# A minibinder on the helices and loops of a JAB domain

The binder covered a surface of helices and loops on a bacterial JAB domain-containing protein, where hydrophobic side chains lay among charged ones. It was 63 residues long and met this target mainly through its strands.

Target sequence: MIPDDILRHIAGHARSTYPAECCGLLLADASGALRFEPIANVAGTPQGAATSARTQRDGYVMDPKALLATLDATERAGGRLWGIVHSHPDVGAYFSSEDRNMALGGGREPLWPGVRYLVVSVRSGQVDGARLYTWEPARRDFQEEEVPLITSFS

Starting binder: MKFFIYQIIDLVYKERDGKEERALKFIFYDEDGNTEEVYVFVSDDVIEWRDKDGNLLYRYEEN

Modelled complex:
Amino acid sequence: MIPDDILRHIAGHARSTYPAECCGLLLADASGALRFEPIANVAGTPQGAATSARTQRDGYVMDPKALLATLDATERAGGRLWGIVHSHPDVGAYFSSEDRNMALGGGREPLWPGVRYLVVSVRSGQVDGARLYTWEPARRDFQEEEVPLITSFS
Amino acid sequence: MKFFIYQIIDLVYKERDGKEERALKFIFYDEDGNTEEVYVFVSDDVIEWRDKDGNLLYRYEEN
Repeated sequence: MIPDDILRHIAGHARSTYPAECCGLLLADASGALRFEPIANVAGTPQGAATSARTQRDGYVMDPKALLATLDATERAGGRLWGIVHSHPDVGAYFSSEDRNMALGGGREPLWPGVRYLVVSVRSGQVDGARLYTWEPARRDFQEEEVPLITSFS
Repeated sequence: MKFFIYQIIDLVYKERDGKEERALKFIFYDEDGNTEEVYVFVSDDVIEWRDKDGNLLYRYEEN
């Protein structure tokens, strides 16, 4: 379960990045405690130029400098990558065929089987929903779970 | 023209010019659905994107 303060941070990042796709990492420390690290989407920029006929509105490329530094520092501290976050501007939070292909790398099992994918929908600058995708090896499929991004109290 | 959607696979050791270095391993898809393994090397103010055979695909330098 992702803590509410982290979900609020993710929702804020997704809103502030709209109409571009946001991206970022969910990282577990050695104790299993989660944190969210927002990563710049460099699709369509010189930093991401080898990767993209796409714009930030229809894809993402995580800034390689920040990505490498974050993953390396996490590993050195005994933590691990728990999940990858990205947003879908003006469409639903469903795992697209392209998202699925990325996770599987053209194979029958995820390239990174322990990593989860959180997809956040942002419509007209507001978060519309989120879904968490976790690989279930016994079923050879992703389990989909709807995730509330903001816990309200009354 | 190529259309790429990338996914990190791992932080790996990959040979560049006879030396093993830490690199990001990505899987990219082109417009025909073919995949490419792409390795990204980051040093001080240089980012290099290389294919699996070590050929330079793109080099970005900060001023």

All structures and outcomes here were computed, and none was checked by experiment. Every edit was made in the binder, on the best design so far.

## The first strand and its neighbours

The predicted binding verdict for Q7F with V40L was steady. Binder residue 7 traded target Tyr117 for Met102, while Leu40 rested on target Pro64 as the valine had. The extra hydrophobic bulk brought no evident benefit, and neither edit was kept.

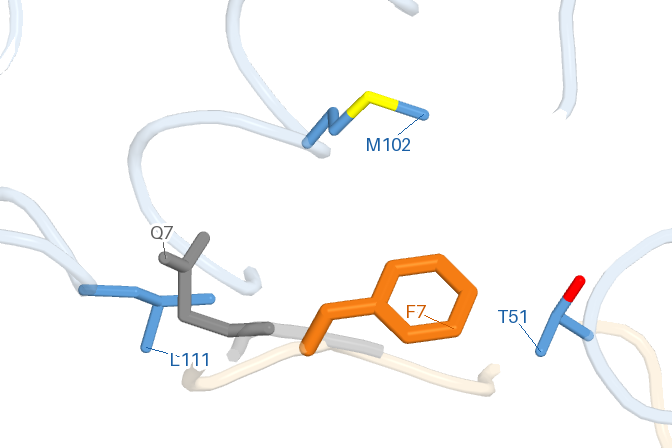
Q7F with the old binder laid onto the new pose, showing the old side chain in gray, the new in orange, and target Thr51, Met102 and Leu111 in blue. Only one of the repeated predictions is pictured each time, with dashes for its possible hydrogen bonds; the discussion ignores those that don't recur across predictions.

For Y6E with I8L, predicted binding improved on the best design so far, and both edits were carried forward. Binder residue 6 still lay against target Val61, and residue 8 against target Leu67 and Trp112. These unchanged partners did not explain the gain, and neither edit could be credited alone.

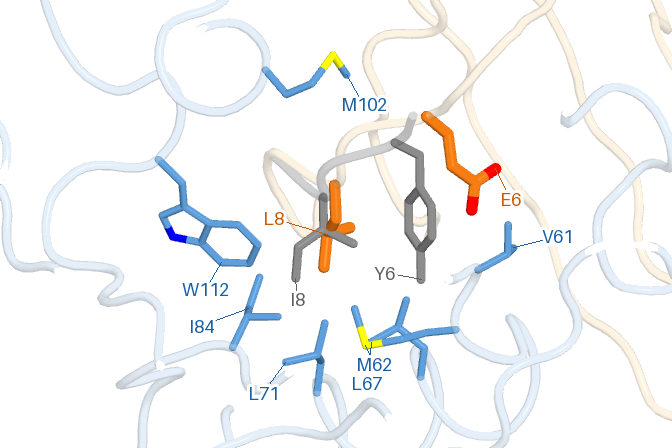
Y6E and I8L, with target Val61, Leu67, Ile84 and Trp112.

What F3H with L8W did to predicted binding was reduce it. Binder residue 3 lost its faint contact with the target. Trp8 kept target Trp112 but exchanged Leu67 for Leu111, and the binder shifted, suggesting that the indole was too bulky for the leucine's place.

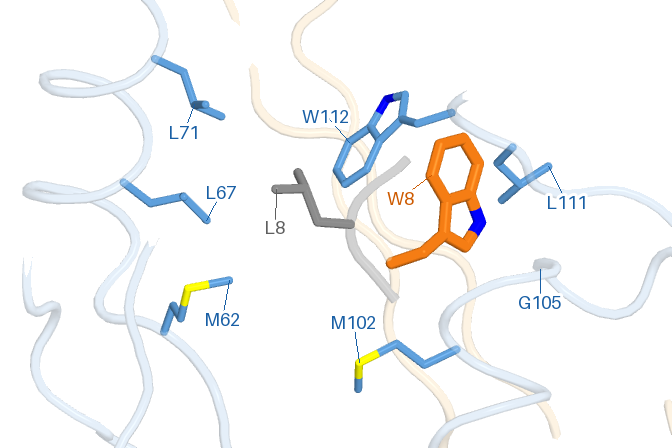
L8W, with target Leu67, Leu111 and Trp112.

When D10I and Y29R were introduced, predicted binding declined sharply. Binder residue 10 only grazed target Trp112, before and after. Tyr29 had leaned on target Met102, whereas Arg29 merely brushed target Arg54 and Asn101. The binder moved, and its Ile5 lost target Glu98 and Met102, so loosening from that helix may have contributed.

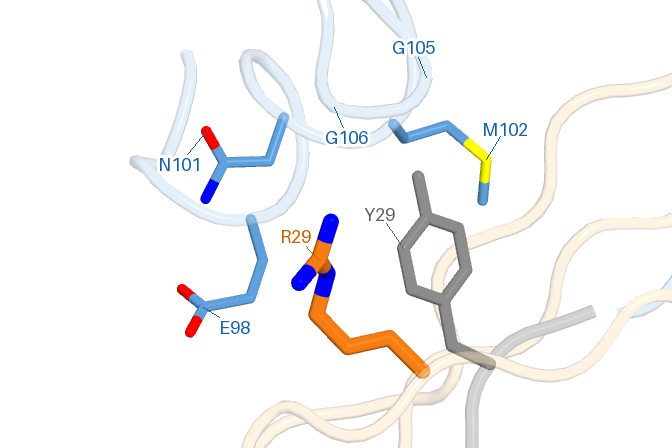
Y29R, with target Glu98, Asn101 and Met102.

For I9W with V42D, the verdict was worse predicted binding. Binder residue 9 left target Leu111 for a hydrophobic cluster including Met62, Leu67 and Ile84. Asp42 formed a salt bridge with target Lys65 but gave up the valine's contacts with target Pro64 and Leu68. The binder settled differently and its Leu8 lost target Leu67, so the new packing may have cost more than it supplied.

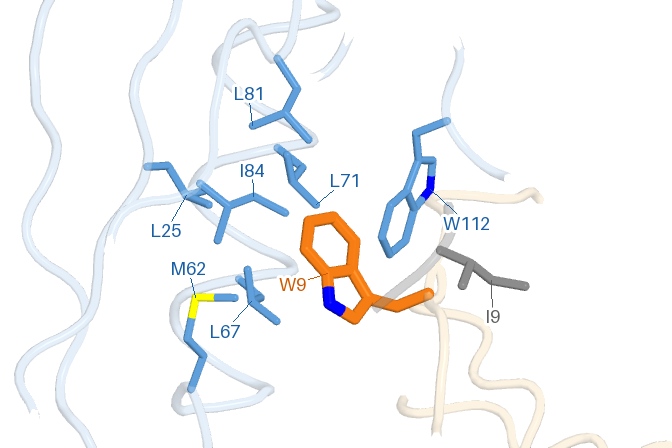
I9W, with target Met62, Leu67, Leu71, Leu81, Ile84 and Trp112.

## Across the sheet to the fifth strand

With Y29N and Y60R, modelled binding deteriorated greatly relative to the best design so far. The binder's short Asn29 held no lasting contact where tyrosine had reached target Met102. Arg60 stayed against target Pro46 and Gln47 but lacked the tyrosine's hydrogen bond to Gln47. Either loss could have mattered.

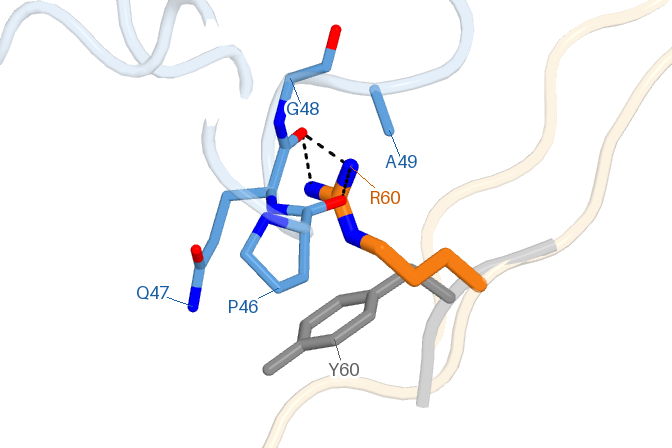
Y60R, with target Pro46 and Gln47.

The effect of E6F with R22Y was a large reduction in predicted binding. Binder residue 6 kept target Val61. Arg22 had formed salt bridges with target Asp72 and Glu75, whereas Tyr22 touched the former and hydrogen-bonded to the latter. A neutral ring plausibly suited this acidic pair less well, though the effect of E6F could not be separated.

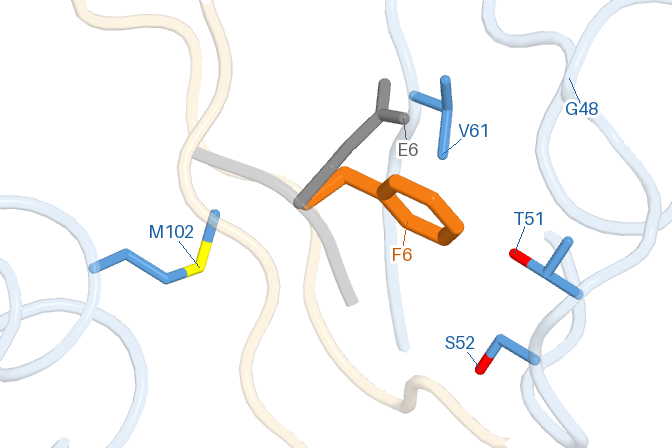
E6F, with target Gly48, Thr51 and Val61.

When V42R and Y60F were introduced, predicted binding fell steeply. The variant could not be placed reliably, so its contacts were unknown. Binder Val42 had sat against target Pro64, Lys65 and Leu68, where arginine might have brought crowding and charge repulsion. Phe60 lacked the hydroxyl with which tyrosine could bond to target Gln47.

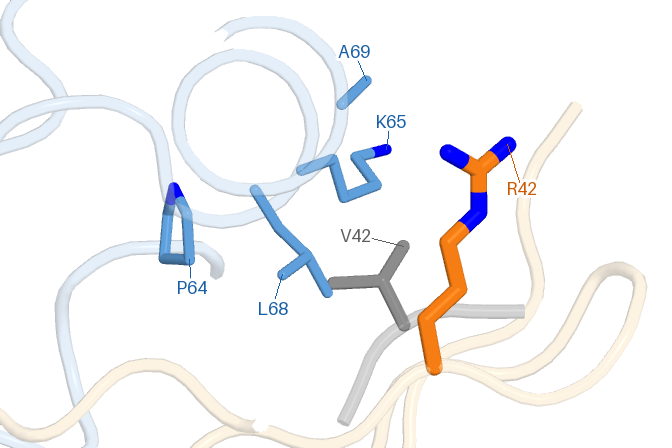
V42R, with target Pro64, Lys65 and Leu68.

## Around target Met102, Leu111 and the Thr51 loop

The computed verdict on I5Y with F28M was improved binding, and both edits were kept. Binder Tyr5 retained target Met102 but dropped the isoleucine's contacts with target Arg54 and Glu98, while residue 28 still only skimmed target Thr51. The gain may have been indirect: binder Phe3 gained a backbone hydrogen bond with target Ala50, and binder Glu6 a hydrogen bond to target Thr51.

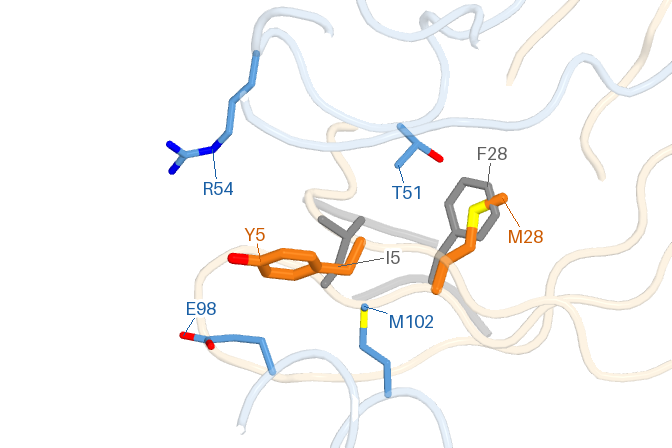
I5Y and F28M, with target Thr51, Arg54, Glu98 and Met102.

For I9K with D10G, predicted binding deteriorated. Binder residue 9 still met target Leu111, and residue 10 still grazed target Trp112, so these contacts explained little. A charge beside leucine, a flexible glycine in a strand, or the lost hydrogen bond from binder Gln7 to target Tyr117 could each have played a part.

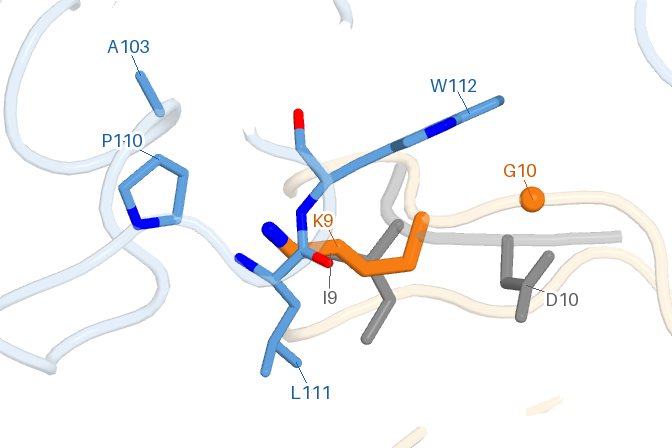
I9K and D10G, with target Leu111 and Trp112.

The K2E and I27F variant did essentially nothing to predicted binding. Binder Glu2 hydrogen-bonded to target Ser52, where lysine had hardly engaged the loop, and Phe27 added target Gly105 to the existing Leu111 contact. Binder Phe3 lost its backbone bond to target Ala50, perhaps offsetting those gains. Neither edit was kept.

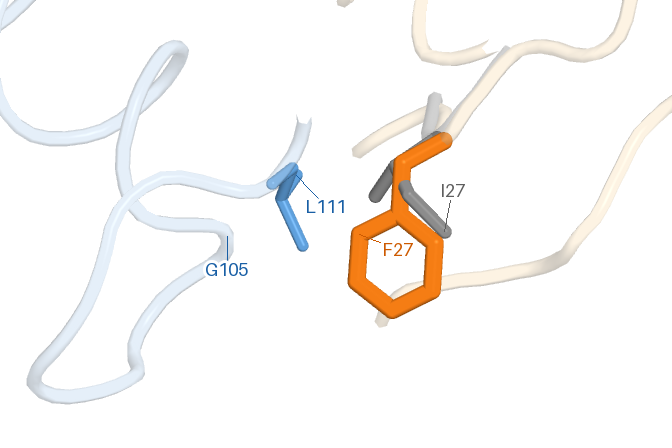
I27F, with target Gly105 and Leu111.

When F3Y and Y58L were introduced, modelled binding held steady, and the best design so far stood. Binder residue 3 exchanged backbone bonds with target Ala50 and Ser52 for packing against Ala50. Leu58 kept target Ala49 but lost Ala50 and a hydrogen bond to the Pro46 backbone. Binder Tyr29 also traded target Met102 for a bond to Gly105, so these contacts seemed replaceable.

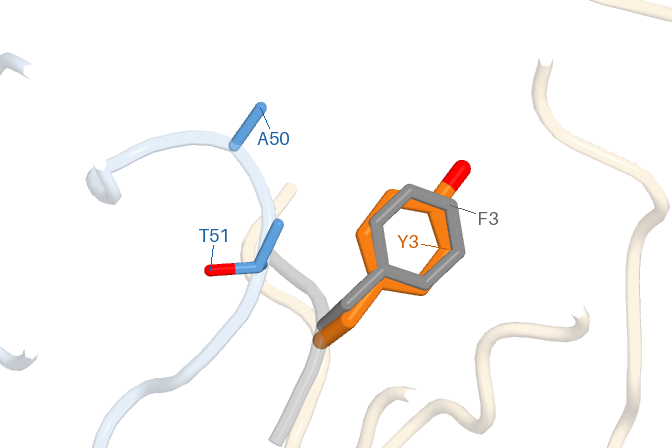
F3Y, with target Ala50 and Thr51.

For I27L with Y29K, the predicted verdict was improved binding, and both edits were carried forward. Binder Leu27 reached target Met102 as well as Leu111. Lys29 lost the tyrosine's hydrogen bond to the target Met102 backbone, but kept the packing there and added a salt bridge with target Glu98. Its hydrocarbon stem and charged tip probably suited this mixed patch. The earlier Arg29, paired with another edit, had made neither contact, so positive charge was no guarantee.

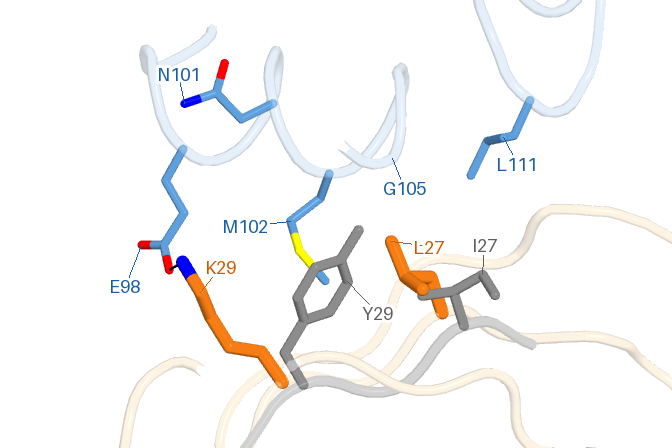
Y29K and I27L, with target Glu98, Met102 and Leu111.

## The amino-terminal loop and first strand

With F3M and F4N, predicted binding deteriorated severely, and no dependable placement emerged. Binder Phe3 and Phe4 had made backbone hydrogen bonds along the target loop at Ala50, Ser52 and Arg54. Asparagine favors strands less than phenylalanine does and might have unsettled that pairing.

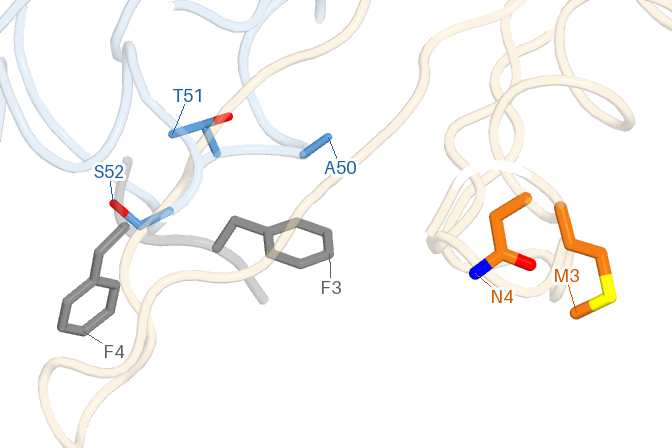
F4N and F3M laid onto the earlier design's pose, with target Ala50, Thr51 and Ser52.

What Y5I with E6Y did to computed binding was reduce it. Both edits restored starting residues. Binder Ile5 kept target Glu98 and Met102 but could not replace the tyrosine's hydrogen bond to target Asp99. Tyr6 stayed on target Val61 and bonded to the target Gly48 backbone instead of Thr51. With the packing partners retained, the altered hydrogen bonds were a plausible cause.

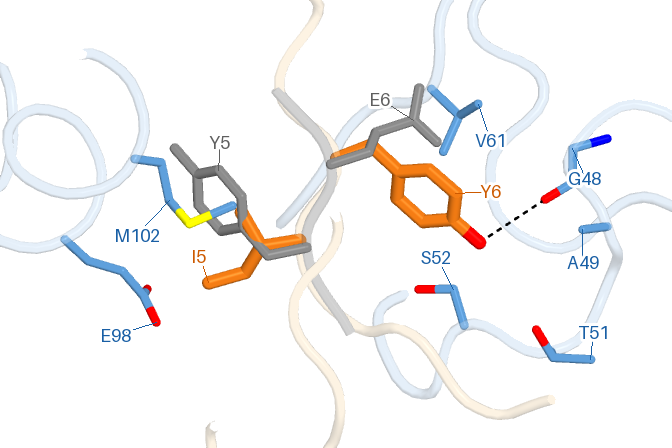
Y5I and E6Y, with target Gly48, Thr51, Val61, Glu98 and Met102.

When I9F and D10L were introduced, predicted binding declined sharply. Like the earlier tryptophan, binder Phe9 left target Leu111 for the cluster around Met62, Leu67 and Ile84. Leu10 pressed against target Trp112, which aspartate had only brushed. Meanwhile binder Tyr5 lost target Asp99 and Met102, again suggesting that filling the cluster came at a price elsewhere along the strand.

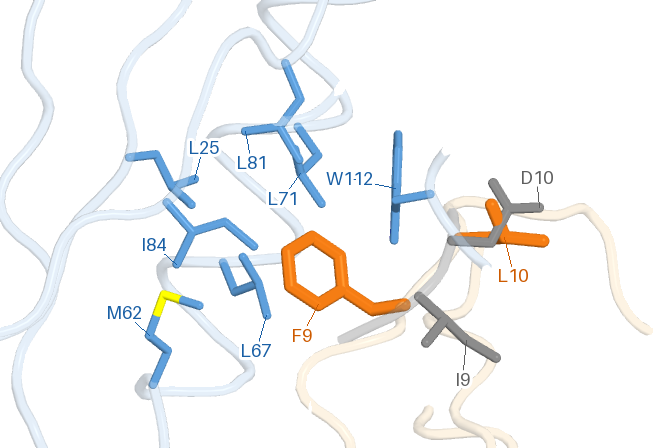
I9F and D10L, with target Met62, Leu67, Ile84 and Trp112.

## The whole interface

The best design overall carried I5Y, Y6E, I8L, I27L, F28M and Y29K. It was predicted to bind far better than the start, with a confidently modelled interface.

Final binder: MKFFYEQLIDLVYKERDGKEERALKFLMKDEDGNTEEVYVFVSDDVIEWRDKDGNLLYRYEEN

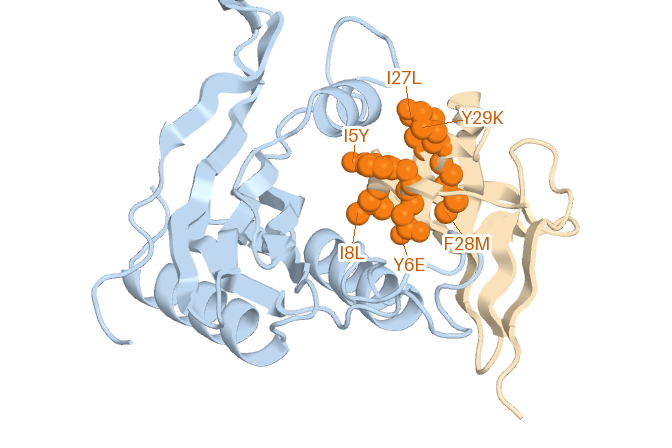
The final complex, with the target pale blue, the binder pale orange and the side chains that differ from the start as orange spheres.

The predictions favored moderately sized aliphatic side chains on the target's hydrophobic surface: binder Leu8 against target Leu67, Ile84 and Trp112, binder Ile9 and Leu27 against target Leu111, and binder Leu24 and Val42 against target Pro64 and Leu68. Around these they favored matched polar groups, with binder Tyr5 bonding to target Asp99, Glu6 to target Thr51, Arg22 to target Asp72 and Glu75, and Lys29 to target Glu98. Binder residues 5, 27 and 29 also covered target Met102, while the backbone of binder Phe3 and Phe4 paired with the target loop.

Because edits came in pairs, preferences at single positions remained inferences. Within that limit, the predictions favored a binder that avoided aromatic rings at 6, 8 and 9, charge at 9 or 42, asparagine at 4 or 29, and replacement of Asp10, Arg22 or Tyr60.